# A minibinder against an Actinomycetota HD domain-containing protein

The binder covered a largely helical surface on an HD domain-containing protein from Actinomycetota. One side of this surface was the target's N-terminal helix, where hydrophobic side chains lay among arginines, and the loop after it. The other was an acidic loop and helix from further along the chain.

Target sequence: MALDDLERVAQQLAARAHPEQRYGAHPYTHHLAAVRAQLAAYGFDGEVAVAAWLHDVVEDTEVGIEDIRAEFGEVVARLVWAVTGIGPDRPARNQDAYTKIRAYPRAVVLKLADRIANMEAAAADNPGLWEMYRREYPQFRGSLESLLPGEPAVASMWQHLDDLYQDTTGR

Starting binder, 73 residues: MAIPIKLARMALERSRKFTGEQRAEAERLIREAERKMANGESVSSVLDALDAAFDALFRYYRENGESLRGLFR

The predicted pose of the binder on its target:
Amino acid sequence: MALDDLERVAQQLAARAHPEQRYGAHPYTHHLAAVRAQLAAYGFDGEVAVAAWLHDVVEDTEVGIEDIRAEFGEVVARLVWAVTGIGPDRPARNQDAYTKIRAYPRAVVLKLADRIANMEAAAADNPGLWEMYRREYPQFRGSLESLLPGEPAVASMWQHLDDLYQDTTGR
Amino acid sequence: MAIPIKLARMALERSRKFTGEQRAEAERLIREAERKMANGESVSSVLDALDAAFDALFRYYRENGESLRGLFR
Repeated sequence: MALDDLERVAQQLAARAHPEQRYGAHPYTHHLAAVRAQLAAYGFDGEVAVAAWLHDVVEDTEVGIEDIRAEFGEVVARLVWAVTGIGPDRPARNQDAYTKIRAYPRAVVLKLADRIANMEAAAADNPGLWEMYRREYPQFRGSLESLLPGEPAVASMWQHLDDLYQDTTGR
Repeated sequence: MAIPIKLARMALERSRKFTGEQRAEAERLIREAERKMANGESVSSVLDALDAAFDALFRYYRENGESLRGLFR
């Protein structure tokens, strides 16, 4: 199956696996579309774009990572798994994801796109989440900034996040 | 396509209130998507059939007053 076809399947799966799930005032698919748009803005497509639609399916549903591997292939499954934090609380889940992303550095692209989308939405609509992401940012950056050091698009994504982090106008 | 078909079948299986007619219609719609997939029809054709199945399933849930929250958790 071609990657464009896989992306269409992933998008439909995401739309149907999260029924009535919300992201602020929007259907949850609005957030996923924002993540996909961030990837496109920085020139990313293919398996990472497929993974963007699926990146919370394993965490939020009974769909398992082996299901993702069987339908979408090994690379998509590894990307989704790397960003799926496992643990009893948010700090433990964050650390688990950072460890897995360091072991599979391509996944940092997906994590950065997701964080940009989340911080932009929080800056607009959710002061509590905005403060949480700002408090997390030093550890987030310190854990992941060394990955893919020769990739200009990744450097641009870090600059985007640094600008969001330093922006005090909407808080 | 296998994961969306699995989810549609889970939704059908997990309803407490579907009438026999609702179950028969939902089963028919899911089987149509399975048939299209098995026959090698286009991704768009299979996705359209799956959309029809999900639209019917979720409509029946709402008509019967059954919650969709956590359906696939």

Helix 1 of the binder lay across target Leu13, Ala17 and the stretch from Glu62 to Glu71. Helix 3 followed the target's N-terminal helix past Gln12 and Arg16, and the C-terminal loop reached target Pro19 and Glu20.

All structures and binding outcomes here were computed, and none was measured. Each candidate was built from the working design, the best so far, and its replacements were carried forward only if predicted binding improved.

## The C-terminal loop and the salt bridges

The first candidate was Phe72→Trp in the binder's C-terminal loop. The phenylalanine had rested against target Ala17 and Pro19, with a hydrogen bond between its backbone and that of Glu62. The short version: likely much worse binding. Tryptophan kept those contacts, reached target Thr61 and hydrogen-bonded to the backbone of Arg16. The contacts did not explain the loss, though the bulky double ring may have been hard to accommodate.

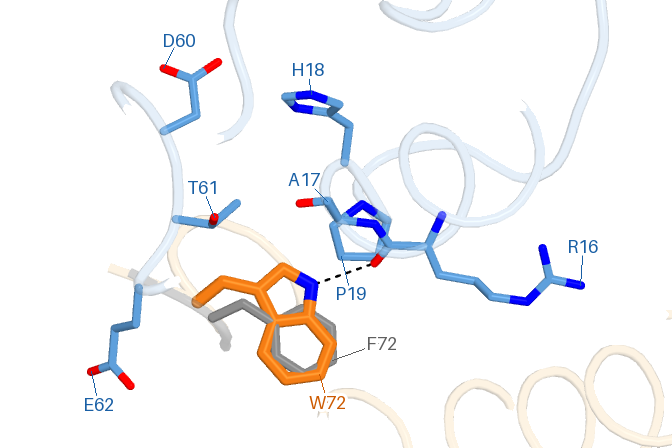
Phe72→Trp among target Arg16, Ala17, Pro19, Thr61 and Glu62, with the old side chain gray, the new one orange and target residues blue. Here and below, any dashes link polar atoms that lie close in one sampled model; the text counts only contacts that most of the models share.

Asp51→Ser changed a helix 3 residue that had formed a hydrogen bond with target Gln12 and a salt bridge with Arg16. The variant's predicted affinity was far lower than the working design's. It could not be placed reliably on the target. Serine is shorter and uncharged, so it probably could not stand in for a carboxylate serving both partners.

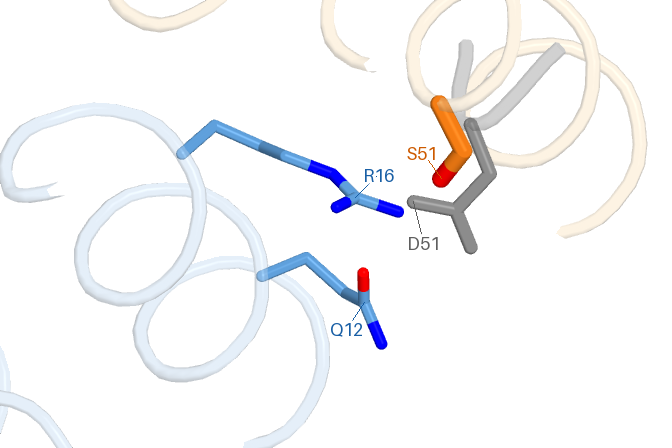
Asp51→Ser beside target Gln12 and Arg16.

In helix 1, Lys6→Glu reversed the charge of a residue that had paired with target Asp67. The computed outcome was a steep decline in binding. No dependable arrangement of the complex emerged. The likely cause was that an attraction had become a repulsion, next to a stretch of target already rich in acids.

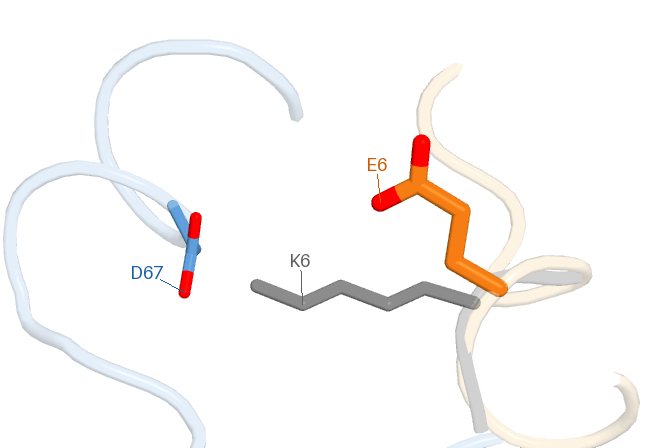
Lys6→Glu near target Asp67, with the variant laid onto the earlier design's pose.

Phe58→Glu replaced a helix 3 ring that had leaned on target Pro19. Predicted affinity stood above that of the working design, and the replacement was kept. The glutamate gave up the proline contact and formed a salt bridge with target Arg16, joining binder Asp51 and Asp55. Arginine can engage several carboxylates, and this pairing seemed to be worth more than the ring's hydrophobic contact.

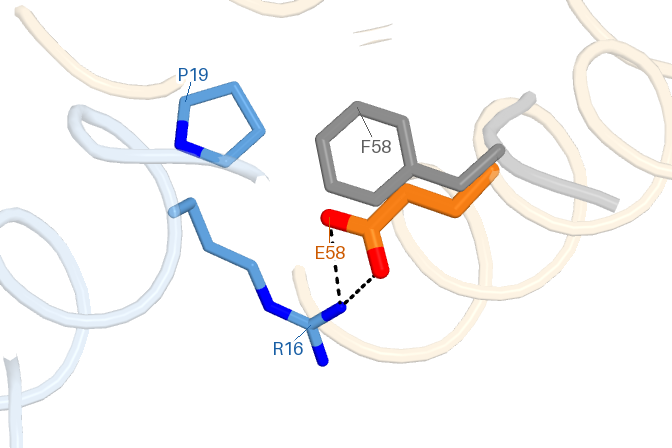
Phe58→Glu with target Arg16 and Pro19.

## Helix 3 and the groove under helix 1

Ser44→Ala/Phe54→Leu altered two positions in helix 3. In the starting model, the serine had hydrogen-bonded to target Arg8 and the phenylalanine had lain against Arg16. In short, binding was likely much worse. The binder's position became uncertain. Either the missing hydroxyl or the missing ring could have been responsible, and this candidate alone could not separate them.

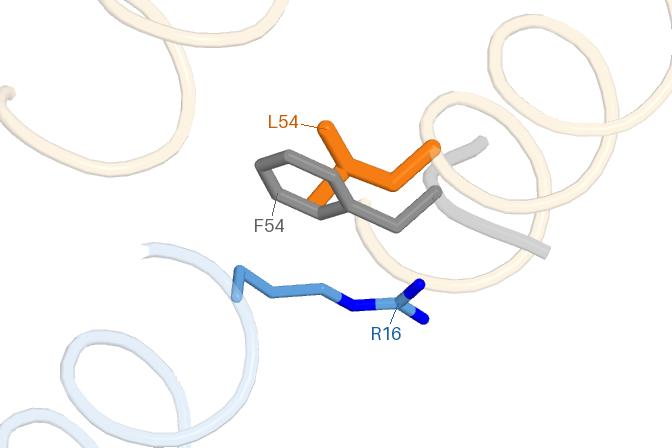
Phe54→Leu, one of the paired replacements, beside target Arg16.

Ile3→Arg changed the start of helix 1, where isoleucine had nestled in a groove formed by target Leu13, Val63, Asp67, Ile68 and Glu71, its backbone hydrogen-bonded to Glu71. In the prediction, affinity fell far below the working design's. The model found no trustworthy placement. Although acids lined the rim of the groove, its floor was hydrophobic and probably a poor home for a long, charged side chain.

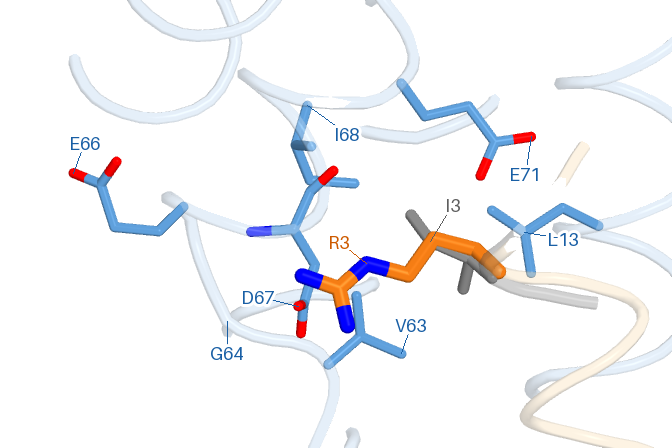
Ile3→Arg among target Leu13, Val63, Asp67, Ile68 and Glu71, with the variant laid onto the earlier design's pose.

Back in helix 3, Asp55→Tyr replaced another salt-bridge partner of target Arg16. The result was a large drop in predicted binding. The complex was too uncertain for new contacts to be read. Tyrosine removed the negative charge and may also have crowded the arginine, which already had binder Phe54 alongside it.

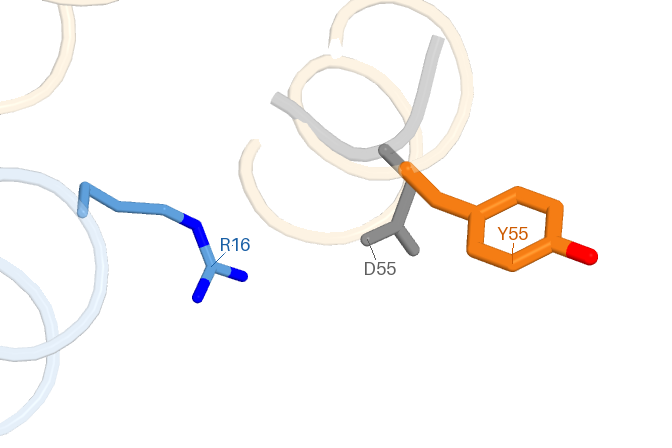
Asp55→Tyr beside target Arg16.

Leu47→Asn/Asp51→Leu exchanged polar and hydrophobic character on neighboring turns of helix 3. Leu47 had fitted against target Arg8, Val9 and Gln12, while Asp51 had bonded to Gln12 and Arg16. Modelled affinity stood far below the working design's. Again there was no reliable bound structure. Losing the aspartate might have been enough, given the serine result, so the cost of asparagine at position 47 remained unknown.

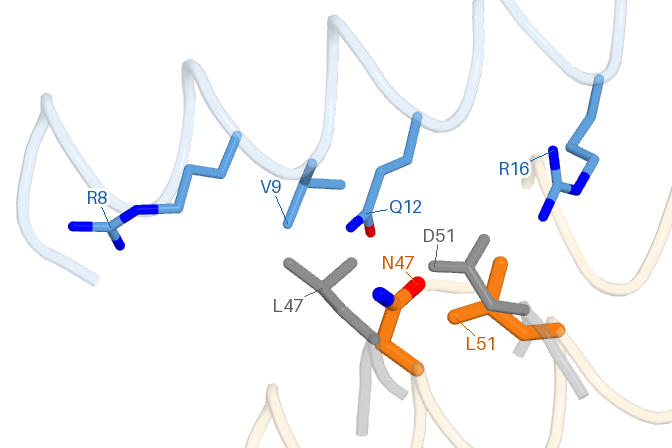
Leu47→Asn/Asp51→Leu along target Arg8, Val9, Gln12 and Arg16.

Phe54→Leu was then tested alone, at the helix 3 position whose ring had flanked target Arg16. The verdict was likely much worse binding. The binder had no well-defined position, so this replacement could have accounted for the earlier result with Ser44→Ala. A flat aromatic face suits an arginine, both covering its aliphatic stem and attracting its charge, and branched leucine was presumably a poor substitute.

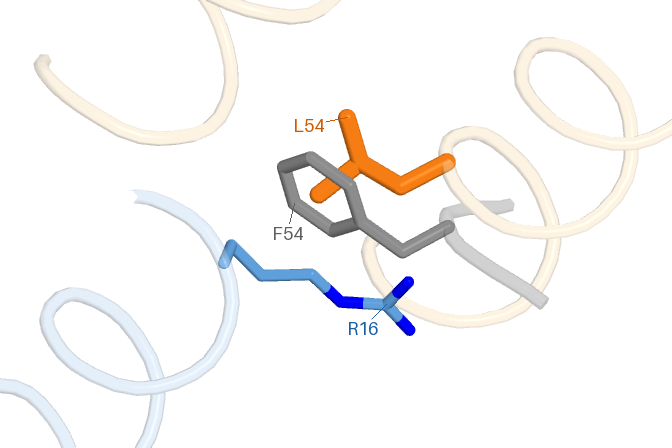
Phe54→Leu on its own, next to target Arg16.

Leu50→Ala shortened a helix 3 side chain that had pressed against target Gln12. This variant's computed affinity was much lower than the working design's. Alanine only grazed Gln12, and binder Phe72 lost its backbone bond to target Glu62. New contacts appeared elsewhere, including binder Leu7 with target Arg16 and binder Ser67 with target Glu20. These scattered changes suggested that the leucine had helped to seat the whole binder.

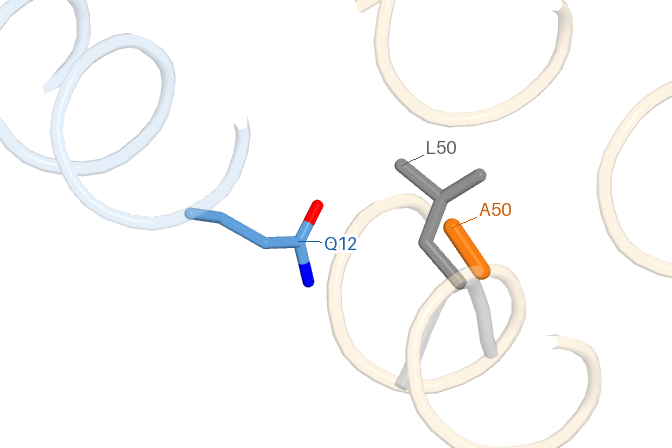
Leu50→Ala beside target Gln12.

Phe54→Leu/Leu71→Val combined the replacement beside target Arg16 with one in the C-terminal loop, where Leu71 had only brushed target Pro19. The predicted outcome was a sharp decline in binding. This time a complex could be modelled: Leu54 still touched Arg16, but Val71 made no lasting contact and binder Leu68 lost target Glu20. Merely touching the arginine apparently did not make up for the missing ring, and the valine's own effect was unclear.

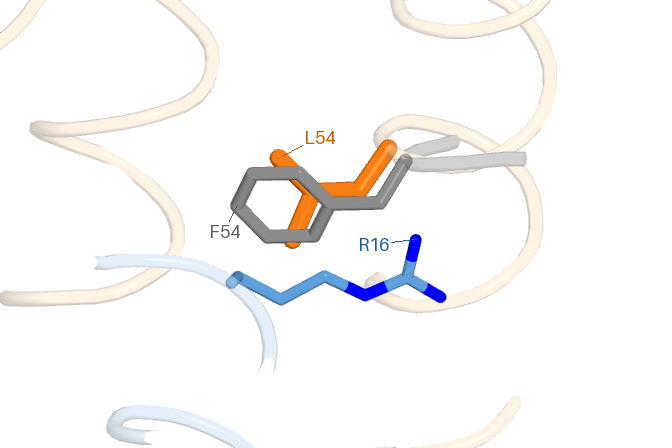
Phe54→Leu, from the candidate that also carried Leu71→Val, beside target Arg16.

## The chain ends and the Arg16 site

Met1→Gly/Phe72→Tyr changed both ends of the binder. In the working design, Met1 had no consistent partner, while Phe72 lay against target Ala17 and Pro19 and bonded through its backbone to Glu62. Expected affinity stood above the working design's, and both replacements were carried forward.

Gly1 made a backbone hydrogen bond to target Glu71, perhaps helped by glycine's flexibility. Tyr72 kept the old contacts and added target Thr61, while binder Pro4 lost touch with target Leu13. Neither replacement could be credited alone. Tryptophan had also reached Thr61, so that contact was not a sufficient explanation.

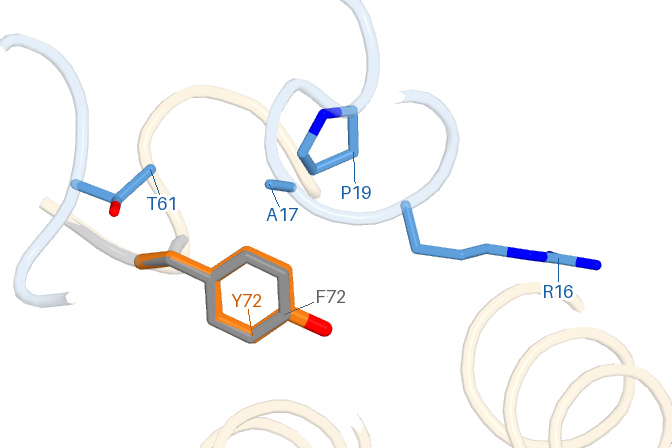
Phe72→Tyr among target Arg16, Ala17, Pro19 and Thr61.

Asp55→Gln put a neutral amide in place of the helix 3 carboxylate paired with target Arg16. Put briefly, binding was likely worse. Glutamine hardly reached the arginine, and binder Asp51 lost its hydrogen bond to target Gln12, although binder Pro4 and Leu7 gained contact with target Leu13. Together with the larger loss for tyrosine, this suggested that the charge mattered and that a bulky ring added a further penalty.

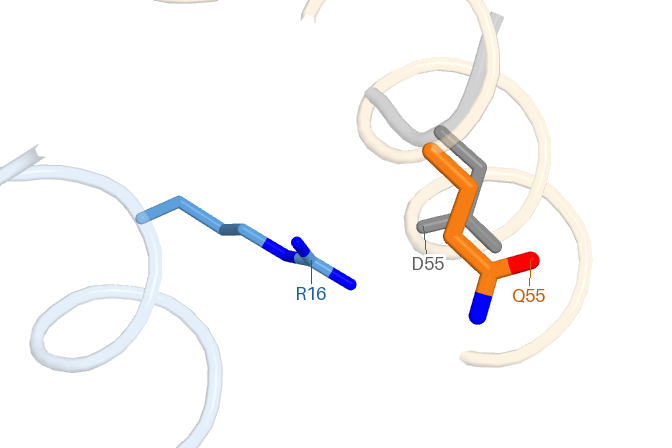
Asp55→Gln beside target Arg16.

## Helix 1 and its neighbors

Pro4→Met changed a residue near the start of helix 1 that had made only glancing contact with target Glu71. Predicted affinity was higher than the working design's, and the methionine was retained. It lay against target Gln12 and Leu13. Binder Leu7 also gained contact with target Val63, while binder Leu47 lost its backbone bond to Gln12. The long, flexible side chain probably covered hydrophobic surface that proline could not fill.

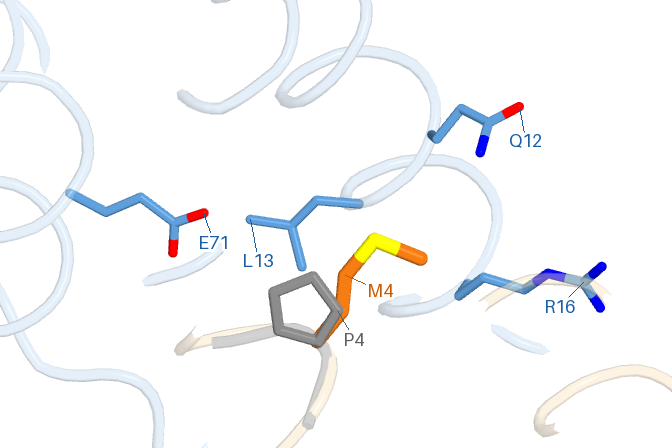
Pro4→Met with target Gln12, Leu13, Arg16 and Glu71.

Ile3→Leu/Phe54→Tyr made conservative changes in helices 1 and 3. Ile3 had filled the groove, by now also touching target Phe72, and Phe54 had lain against target Arg16. The computed outcome was a decline in binding. Leu3 kept the backbone bond to target Glu71 but no longer nestled against that residue or target Phe72, whereas Tyr54 stayed against Arg16. A looser fit in the groove was a plausible cause, though the tyrosine could also have contributed.

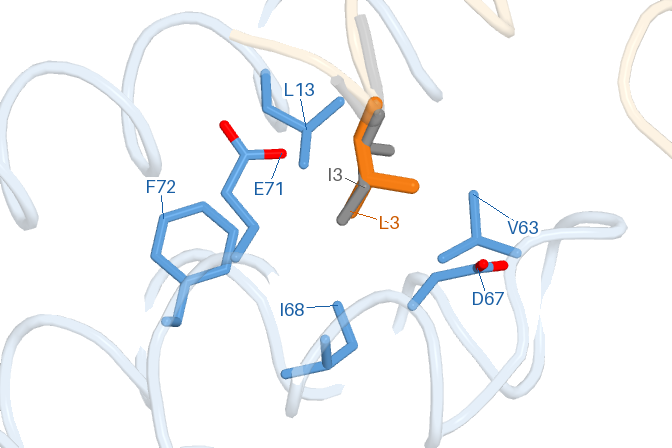
Ile3→Leu among target Leu13, Val63, Asp67, Ile68, Glu71 and Phe72.

Gly1→Glu/Leu7→Tyr replaced the N-terminal residue, whose backbone had bonded to target Glu71, and a helix 1 leucine lying against target Ala17 and Val63. Predicted affinity stood far below that of the working design. No credible placement was found. The glutamate may have been repelled by Glu71, or the tyrosine may have been too large for the leucine's space; the pairing left both possibilities open.

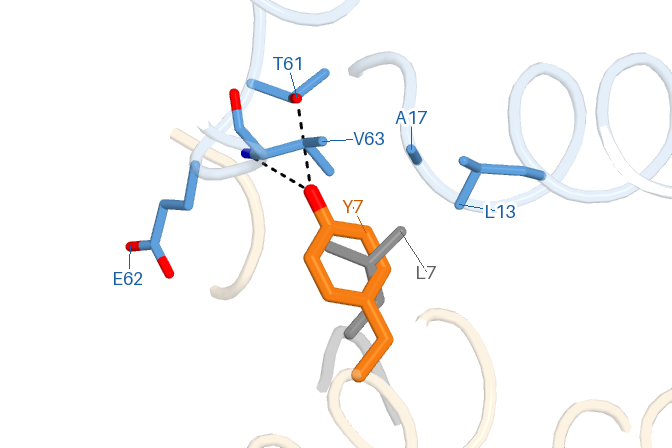
Leu7→Tyr among target Leu13, Ala17, Thr61, Glu62 and Val63.

## What this target wants from a binder

The best design overall carried Met1→Gly/Pro4→Met/Phe58→Glu/Phe72→Tyr. It was predicted to bind far better than the starting design, and its interface was modelled with confidence.

Final binder: GAIMIKLARMALERSRKFTGEQRAEAERLIREAERKMANGESVSSVLDALDAAFDALERYYRENGESLRGLYR

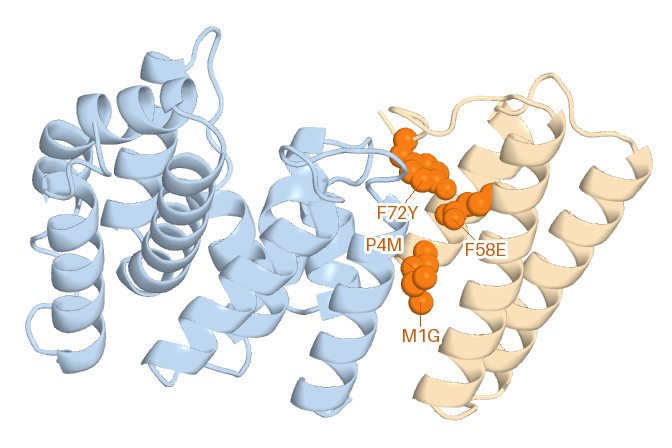
The final complex, with the target pale blue, the binder pale orange and side chains that differ from the start as orange spheres.

The predictions favored surrounding target Arg16 with carboxylates at binder positions 51, 55 and 58, and an aromatic ring at 54, where phenylalanine was best supported. They disfavored neutral residues at 51 or 55 and leucine at 54. Nearby, they favored a full-sized hydrophobic residue at binder position 50, against target Gln12. Binder Leu47 covered target Arg8 and Val9 but was never tested alone.

Around target Leu13, Val63 and Ile68, the predictions favored well-fitted aliphatic side chains: isoleucine at binder position 3 and methionine at 4, with Leu7 retained beside them. Positive charge suited the acidic rim, as with binder Lys6 opposite target Asp67, but was disfavored at position 3 within the groove. Binder Arg14 paired similarly with target Glu62, though it was never varied.

At the chain ends, the predictions favored glycine at binder position 1 together with tyrosine at 72, preserving backbone bonds to target Glu71 and Glu62. They argued against tryptophan at 72, despite its extra contacts, and against an acid at position 6 facing the target's own.